A minibinder against an archaeal HTH AsnC-type domain-containing protein

The starting design is a 66-residue minibinder that lays its first helix across a helix and a strand of its target, an archaeal HTH AsnC-type domain-containing protein.

Target sequence: MKTNRDIEILRILENDARISEKDIATMLGASEADIKKQIERLRKEKIIKKFKTVIDWRKAGEHEVNAVIQAKVVPQERAGFERTCREISKDPRVRGVYVATGDYDLMLFVEGKNIDEISEFVTDKLAPKKEIVGTNTHIIMKVFKRDGEMFIDDEVKRLKVSL

Starting binder: NEEERERRRVFKKEYKKALRLVQRVREAGFYDVSIPMGFDFDDDPDTTRRKVEDLRAEVDEILARQ

Along the binder's helix, Phe11, Tyr15 and Leu19 cover the target's surface from Ile115 to Thr123, while Val22, Val25 and Arg26 gather around target Met141. Binder Lys12 and Arg20 form salt bridges to target Asp124 and Asp116. From the binder's loops, Tyr31 rests on target Lys142 and Phe144, and Phe41 sits in a largely hydrophobic patch between the target's helix and strand.

Every structure and outcome here is a computed prediction, with nothing measured in the lab. Each variant is made from the best design so far, the incumbent, and compared with it.

In the computed comparison, methionine in place of Lys12 is predicted to weaken binding. Methionine still lies against target Thr123 but cannot pair with Asp124, so the lost charge probably matters. Lys12 stays.

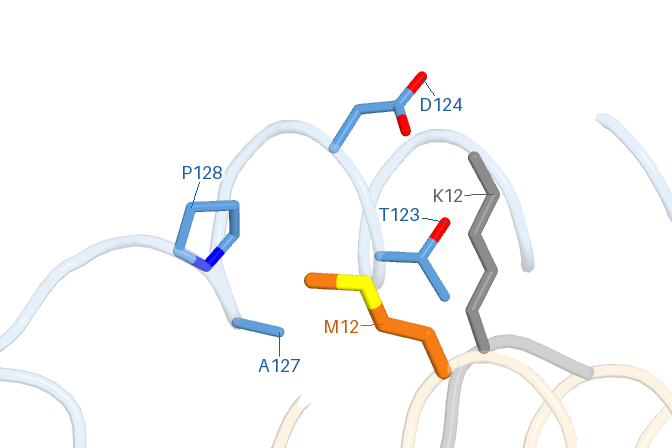
Methionine (orange) in place of Lys12 (gray), with target Thr123 and Asp124 among the residues in blue. Each close-up shows one of several predicted models, with close polar atoms joined by dashes; the text goes by what most predictions agree on, which may be fewer bonds.

Relative to the incumbent, asparagine in place of Gln23 with isoleucine in place of Phe30 makes a better predicted binder. Position 23 still meets target Ile115, and position 30 still only grazes target Met141, while binder Arg26 loses its hydrogen bonds to the target backbone. The contacts do not explain the gain, and both mutations are carried forward.

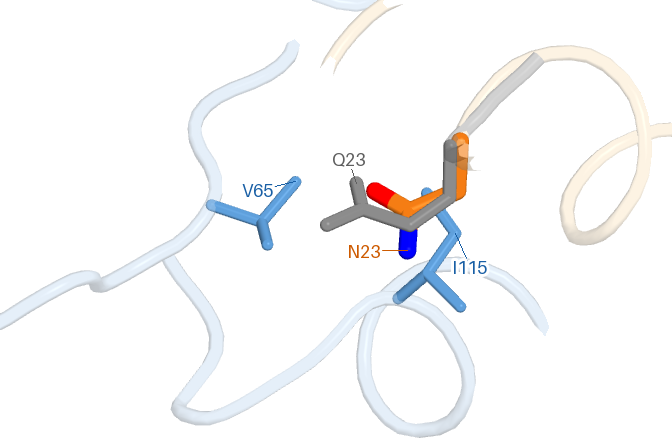
Asparagine in place of Gln23, with target Val65 and Ile115.

What aspartate in place of Tyr31 and glutamine in place of Phe41 do together is sharply reduce predicted binding. Asp31 forms a salt bridge with target Lys142 but leaves Phe144. Gln41 hydrogen-bonds to the backbone of target Ile132 but gives up most of the ring's packing. The polar contacts seem a poor exchange for buried hydrophobic surface, though either mutation could be responsible. Neither is kept.

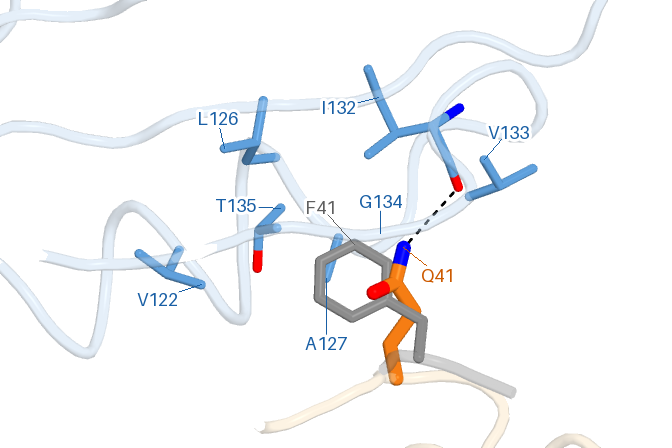
Glutamine in place of Phe41, with target Val122, Leu126, Ala127 and Ile132.

Arginine in place of Val22 is predicted to weaken binding greatly. The valine nestles against target Ile139 and Met141, where a long, charged side chain plausibly fits badly. The variant cannot be placed reliably on the target, so there are no new contacts to inspect. Val22 stays.

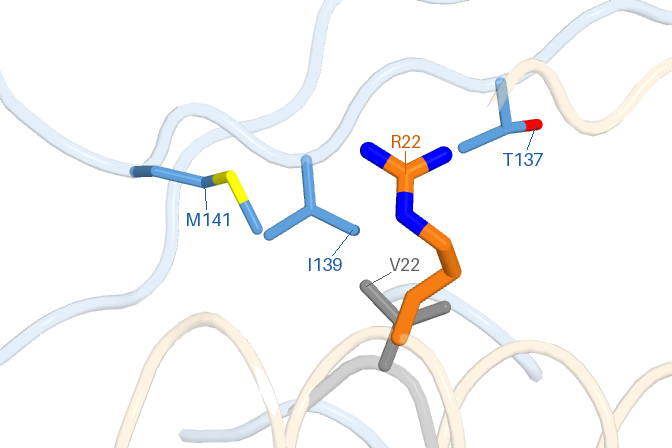
Arginine in place of Val22, with target Thr137, Ile139 and Met141.

Against the incumbent, glutamine in place of Arg26 gives a far poorer predicted binder. Glutamine still touches target Met141, and binder Phe39 and Phe41 even gain backbone hydrogen bonds to the target's strand. Arginine's reach or charge may matter, but the contacts do not account for so large a drop. Arg26 is retained.

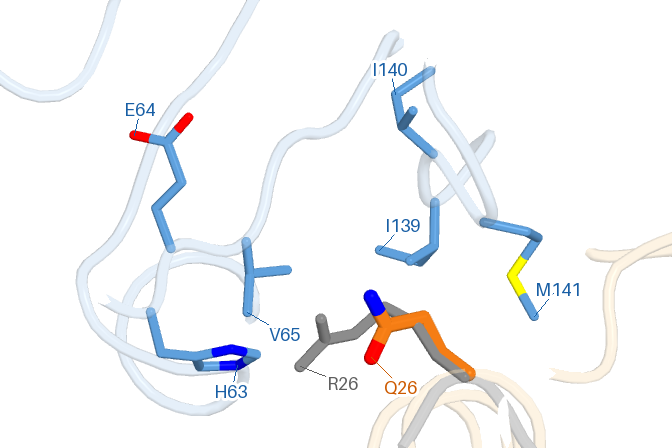
Glutamine in place of Arg26, with target Glu64, Val65, Ile140 and Met141.

The joint effect of valine in place of Asn23 and tyrosine in place of Arg26 is to cut predicted binding severely. The outgoing residues contact target Ile115 and Met141, respectively, and no trustworthy arrangement of the complex emerges for their replacements. Given the glutamine result, losing Arg26 is the natural suspect, although Val23 may contribute. The pair is dropped.

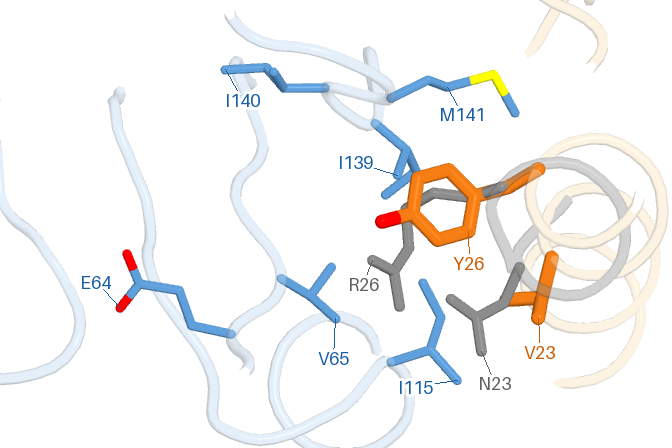
Tyrosine in place of Arg26 and valine in place of Asn23, with target Val65, Ile115 and Met141.

Leucine in place of Tyr31 is predicted to leave binding essentially unchanged. Leucine stays against target Lys142 and trades Phe144 for Met141, which suggests that another hydrophobic side chain can stand in for the ring. The incumbent keeps its tyrosine.

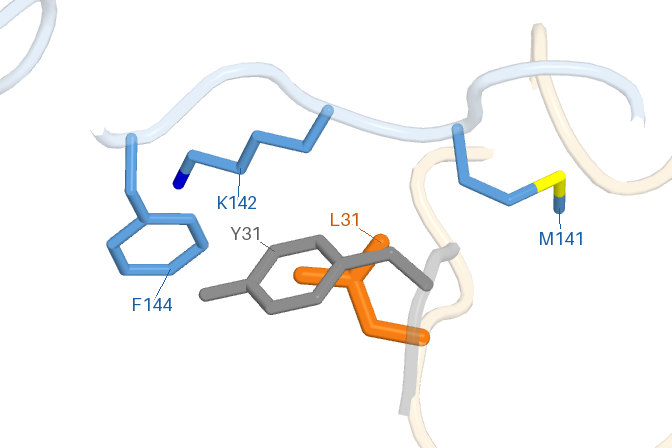
Leucine in place of Tyr31, with target Met141, Lys142 and Phe144.

Compared with the incumbent, isoleucine in place of Gly38 makes a better binder in the prediction. The glycine, in the binder's strand, only brushes target Thr135 and Asn136. Isoleucine settles against Asn136, and neighbouring binder Phe39 gains a backbone hydrogen bond with target Thr135. A beta-branched residue favors an extended backbone, so it may steady the pairing of the two strands. Ile38 is carried forward.

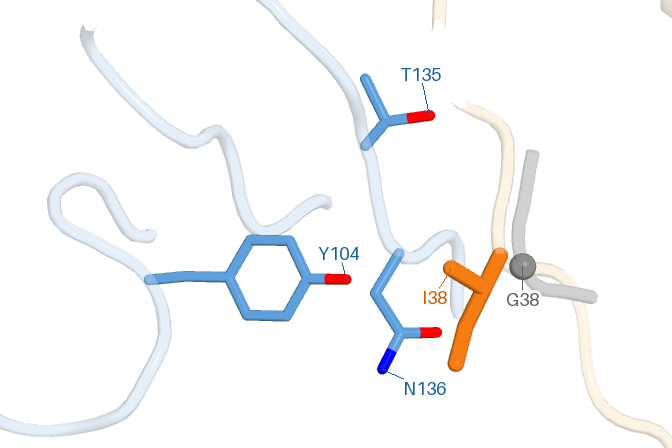
Isoleucine in place of Gly38, with target Tyr104, Thr135 and Asn136.

What glutamine in place of Arg20 does, basically, is leave predicted binding as it was. The salt bridge to target Asp116 goes, and glutamine makes only glancing contact with Ile115 and Asp116. That ion pair therefore looks dispensable, but with nothing gained, Arg20 stays.

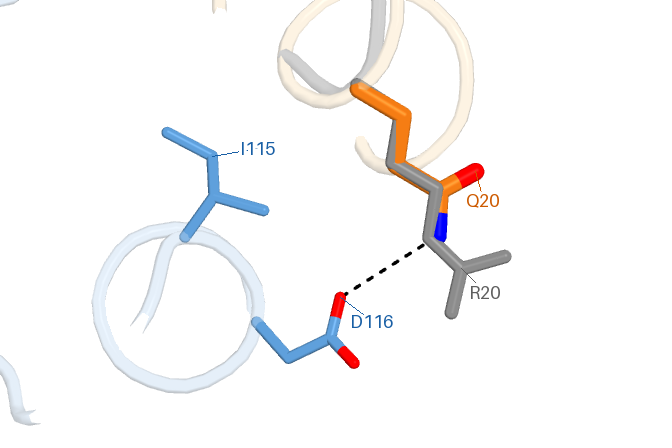
Glutamine in place of Arg20, with target Ile115 and Asp116.

Lysine in place of Val25 is computed to weaken binding. Both side chains lie against target Met141, but lysine brings a charge to a nonpolar contact, which may be the cost. Farther off, binder Phe41 also slips away from target Val122. The valine is kept.

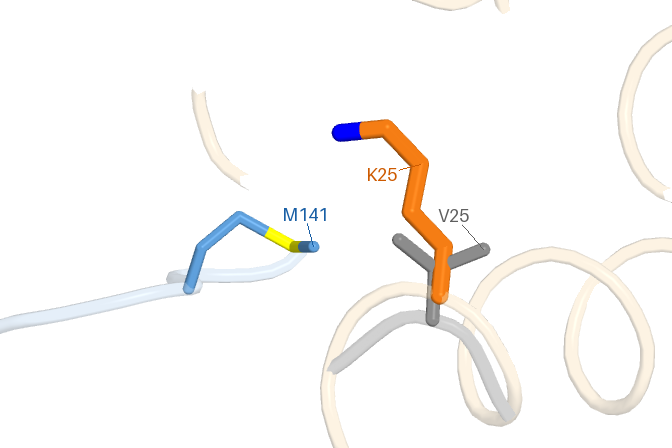
Lysine in place of Val25, with target Met141.

Next to the incumbent, threonine in place of Lys16 with histidine in place of Met37 makes a poorer predicted binder. Thr16 gains a hydrogen bond to target Ser119, which the lysine hardly reaches. His37, however, moves onto target Asn136, giving up methionine's packing and backbone hydrogen bond with Thr137, and the bond from binder Phe39 to target Thr135 goes too. Frayed strand pairing is a likely cause, though the mutations are not tested apart. Both are discarded.

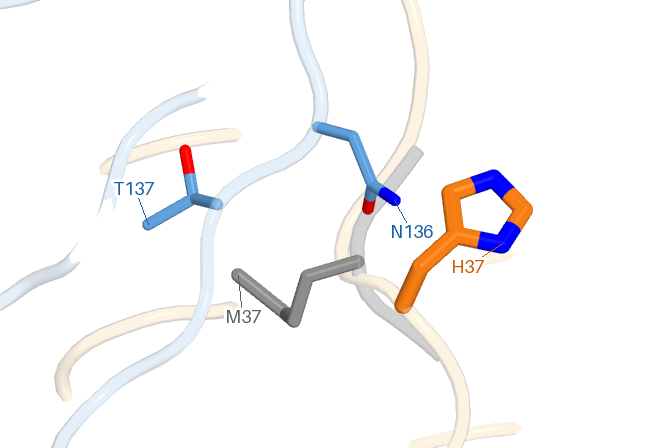
Histidine in place of Met37, with target Asn136 and Thr137.

Taken together, tyrosine in place of Leu19 and methionine in place of Arg20 reduce predicted binding. Tyrosine keeps leucine's contacts with target Ile115, Ile118 and Ile139 and exchanges Ser119 for Val65, while methionine leaves target Asp116 for Ile115. Since glutamine at position 20 sheds the same salt bridge harmlessly, the bulkier ring may be at fault, but methionine cannot be cleared. Neither is adopted.

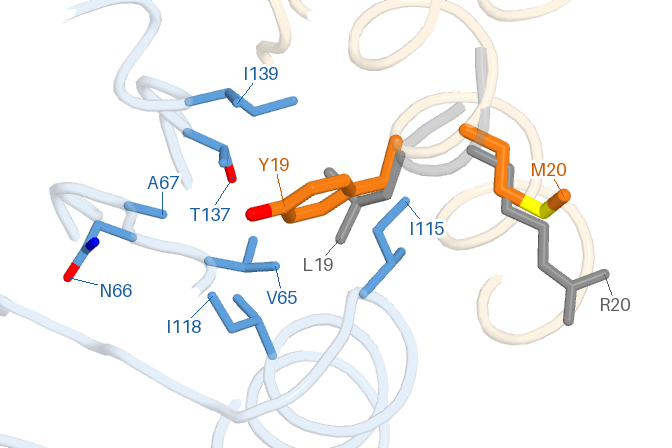
Tyrosine in place of Leu19 and methionine in place of Arg20, with target Val65, Ile115, Ile118 and Ile139.

Isoleucine in place of Met37 is predicted to strengthen binding. It preserves both the packing and the backbone hydrogen bond with target Thr137. Elsewhere, binder Arg26 picks up target Val65, while binder Phe41 loses target Val122 and Leu126. The contacts give no clear reason for the gain, though beta-branching may again help hold the backbone extended. Ile37 joins the incumbent.

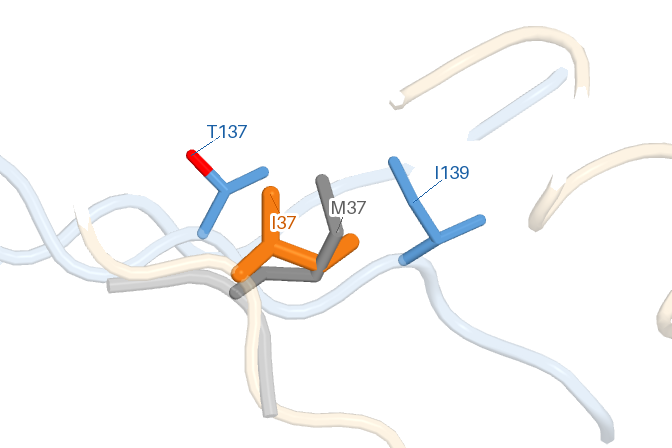
Isoleucine in place of Met37, with target Thr137 and Ile139.

Relative to that design, alanine in place of Asp54 with isoleucine in place of Leu55 makes a better predicted binder. Both positions lie in the binder's second helix and have no lasting contact with the target before or after. Binder Phe41 regains target Leu126, so the effect is presumably indirect, perhaps through the binder's own fold. Both mutations are carried forward.

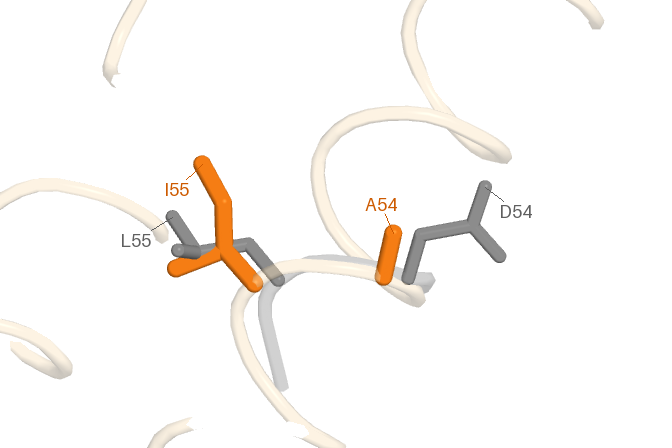
Alanine in place of Asp54 and isoleucine in place of Leu55, with no target residue near enough to draw.

The net effect of lysine in place of Arg8 and methionine in place of Phe41 is to leave predicted binding about where it was. Lysine loses arginine's contact with target Pro128. Methionine covers less of the patch than the ring does, but holds on to target Ala127, Val133 and Gly134 and keeps the backbone hydrogen bond to Val133, which may be enough. The incumbent stands.

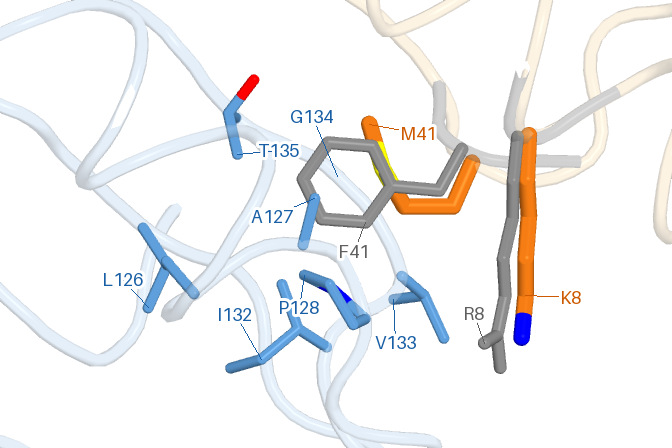
Methionine in place of Phe41 and lysine in place of Arg8, with target Ala127, Pro128, Val133 and Gly134.

Glutamate in place of Asp40 is predicted to make little difference to binding. Either acid merely skims target Val133 and Gly134, so the extra length apparently finds nothing to engage. Asp40 stays.

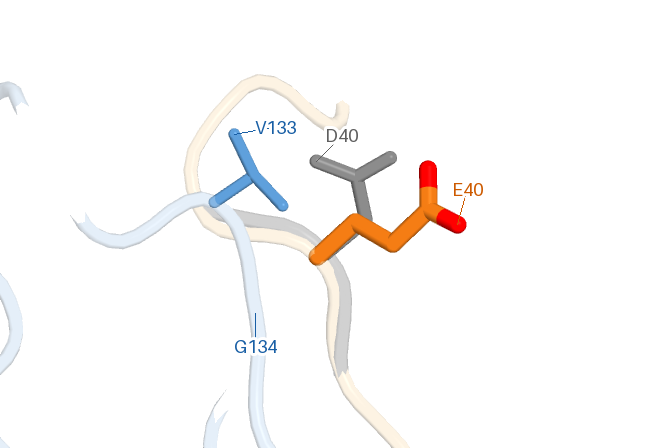
Glutamate in place of Asp40, with target Val133 and Gly134.

Against the incumbent, asparagine in place of Arg20 with glutamine in place of Tyr31 gives a poorer predicted binder. Asn20 replaces the salt bridge to target Asp116 with a hydrogen bond. Gln31 keeps target Lys142 but loses the tyrosine's contact with Phe144 and its hydrogen bond to Arg158. Position 20 has already tolerated an amide, which points toward the lost ring without proving it. Neither mutation is kept.

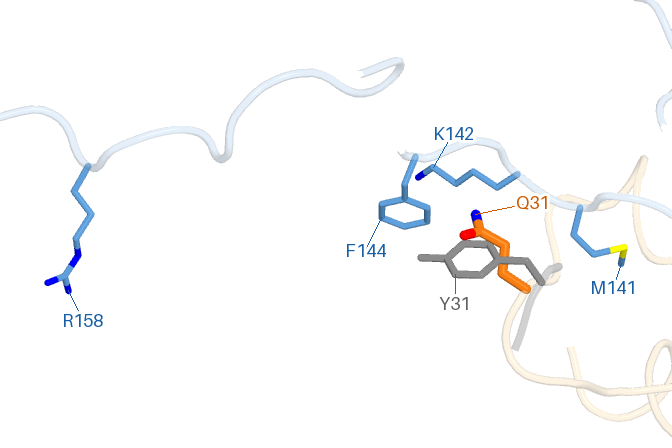
Glutamine in place of Tyr31, with target Lys142, Phe144 and Arg158.

The best design overall carries Asn23, Ile30, Ile37, Ile38, Ala54 and Ile55, and is predicted to bind far better than the starting design, with a confidently modelled interface.

Final binder: NEEERERRRVFKKEYKKALRLVNRVREAGIYDVSIPIIFDFDDDPDTTRRKVEAIRAEVDEILARQ

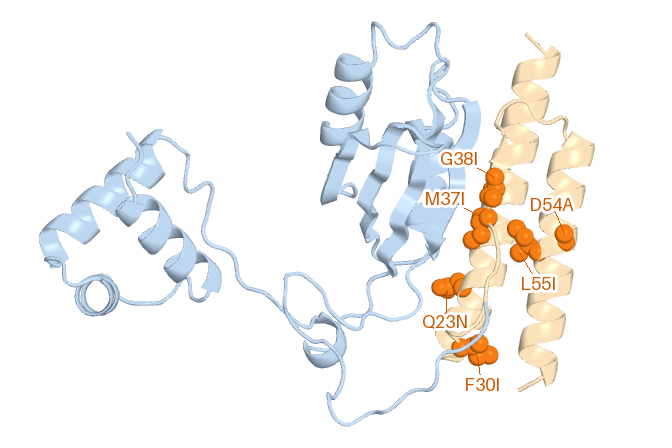
The final complex, with the target in pale blue, the binder in pale orange and the side chains that differ from the start as orange spheres.

For this target, the predictions favor a binder that combines a hydrophobic helix face with a segment paired to the target's strand. On the binder's helix, Phe11, Tyr15 and Leu19 cover the target's helix, and compact, nonpolar Val22 and Val25 suit target Ile139 and Met141. Binder Arg26 appears especially worth keeping, as does Lys12 opposite target Asp124, whereas the salt bridge from binder Arg20 seems optional. Binder residues 37, 39 and 41 make backbone hydrogen bonds to target Thr137, Thr135 and Val133, and isoleucine is favored at both 37 and 38.

Binder positions 31 and 41 seem to need hydrophobic bulk, with tyrosine or leucine serving at 31 and phenylalanine or, apparently, methionine at 41. The predictions argue against long, positively charged side chains at 22 and 25. Less firmly, because the evidence comes from paired mutations, they also argue against aspartate or glutamine at 31, glutamine at 41, tyrosine at 19 and changes that loosen the strand pairing.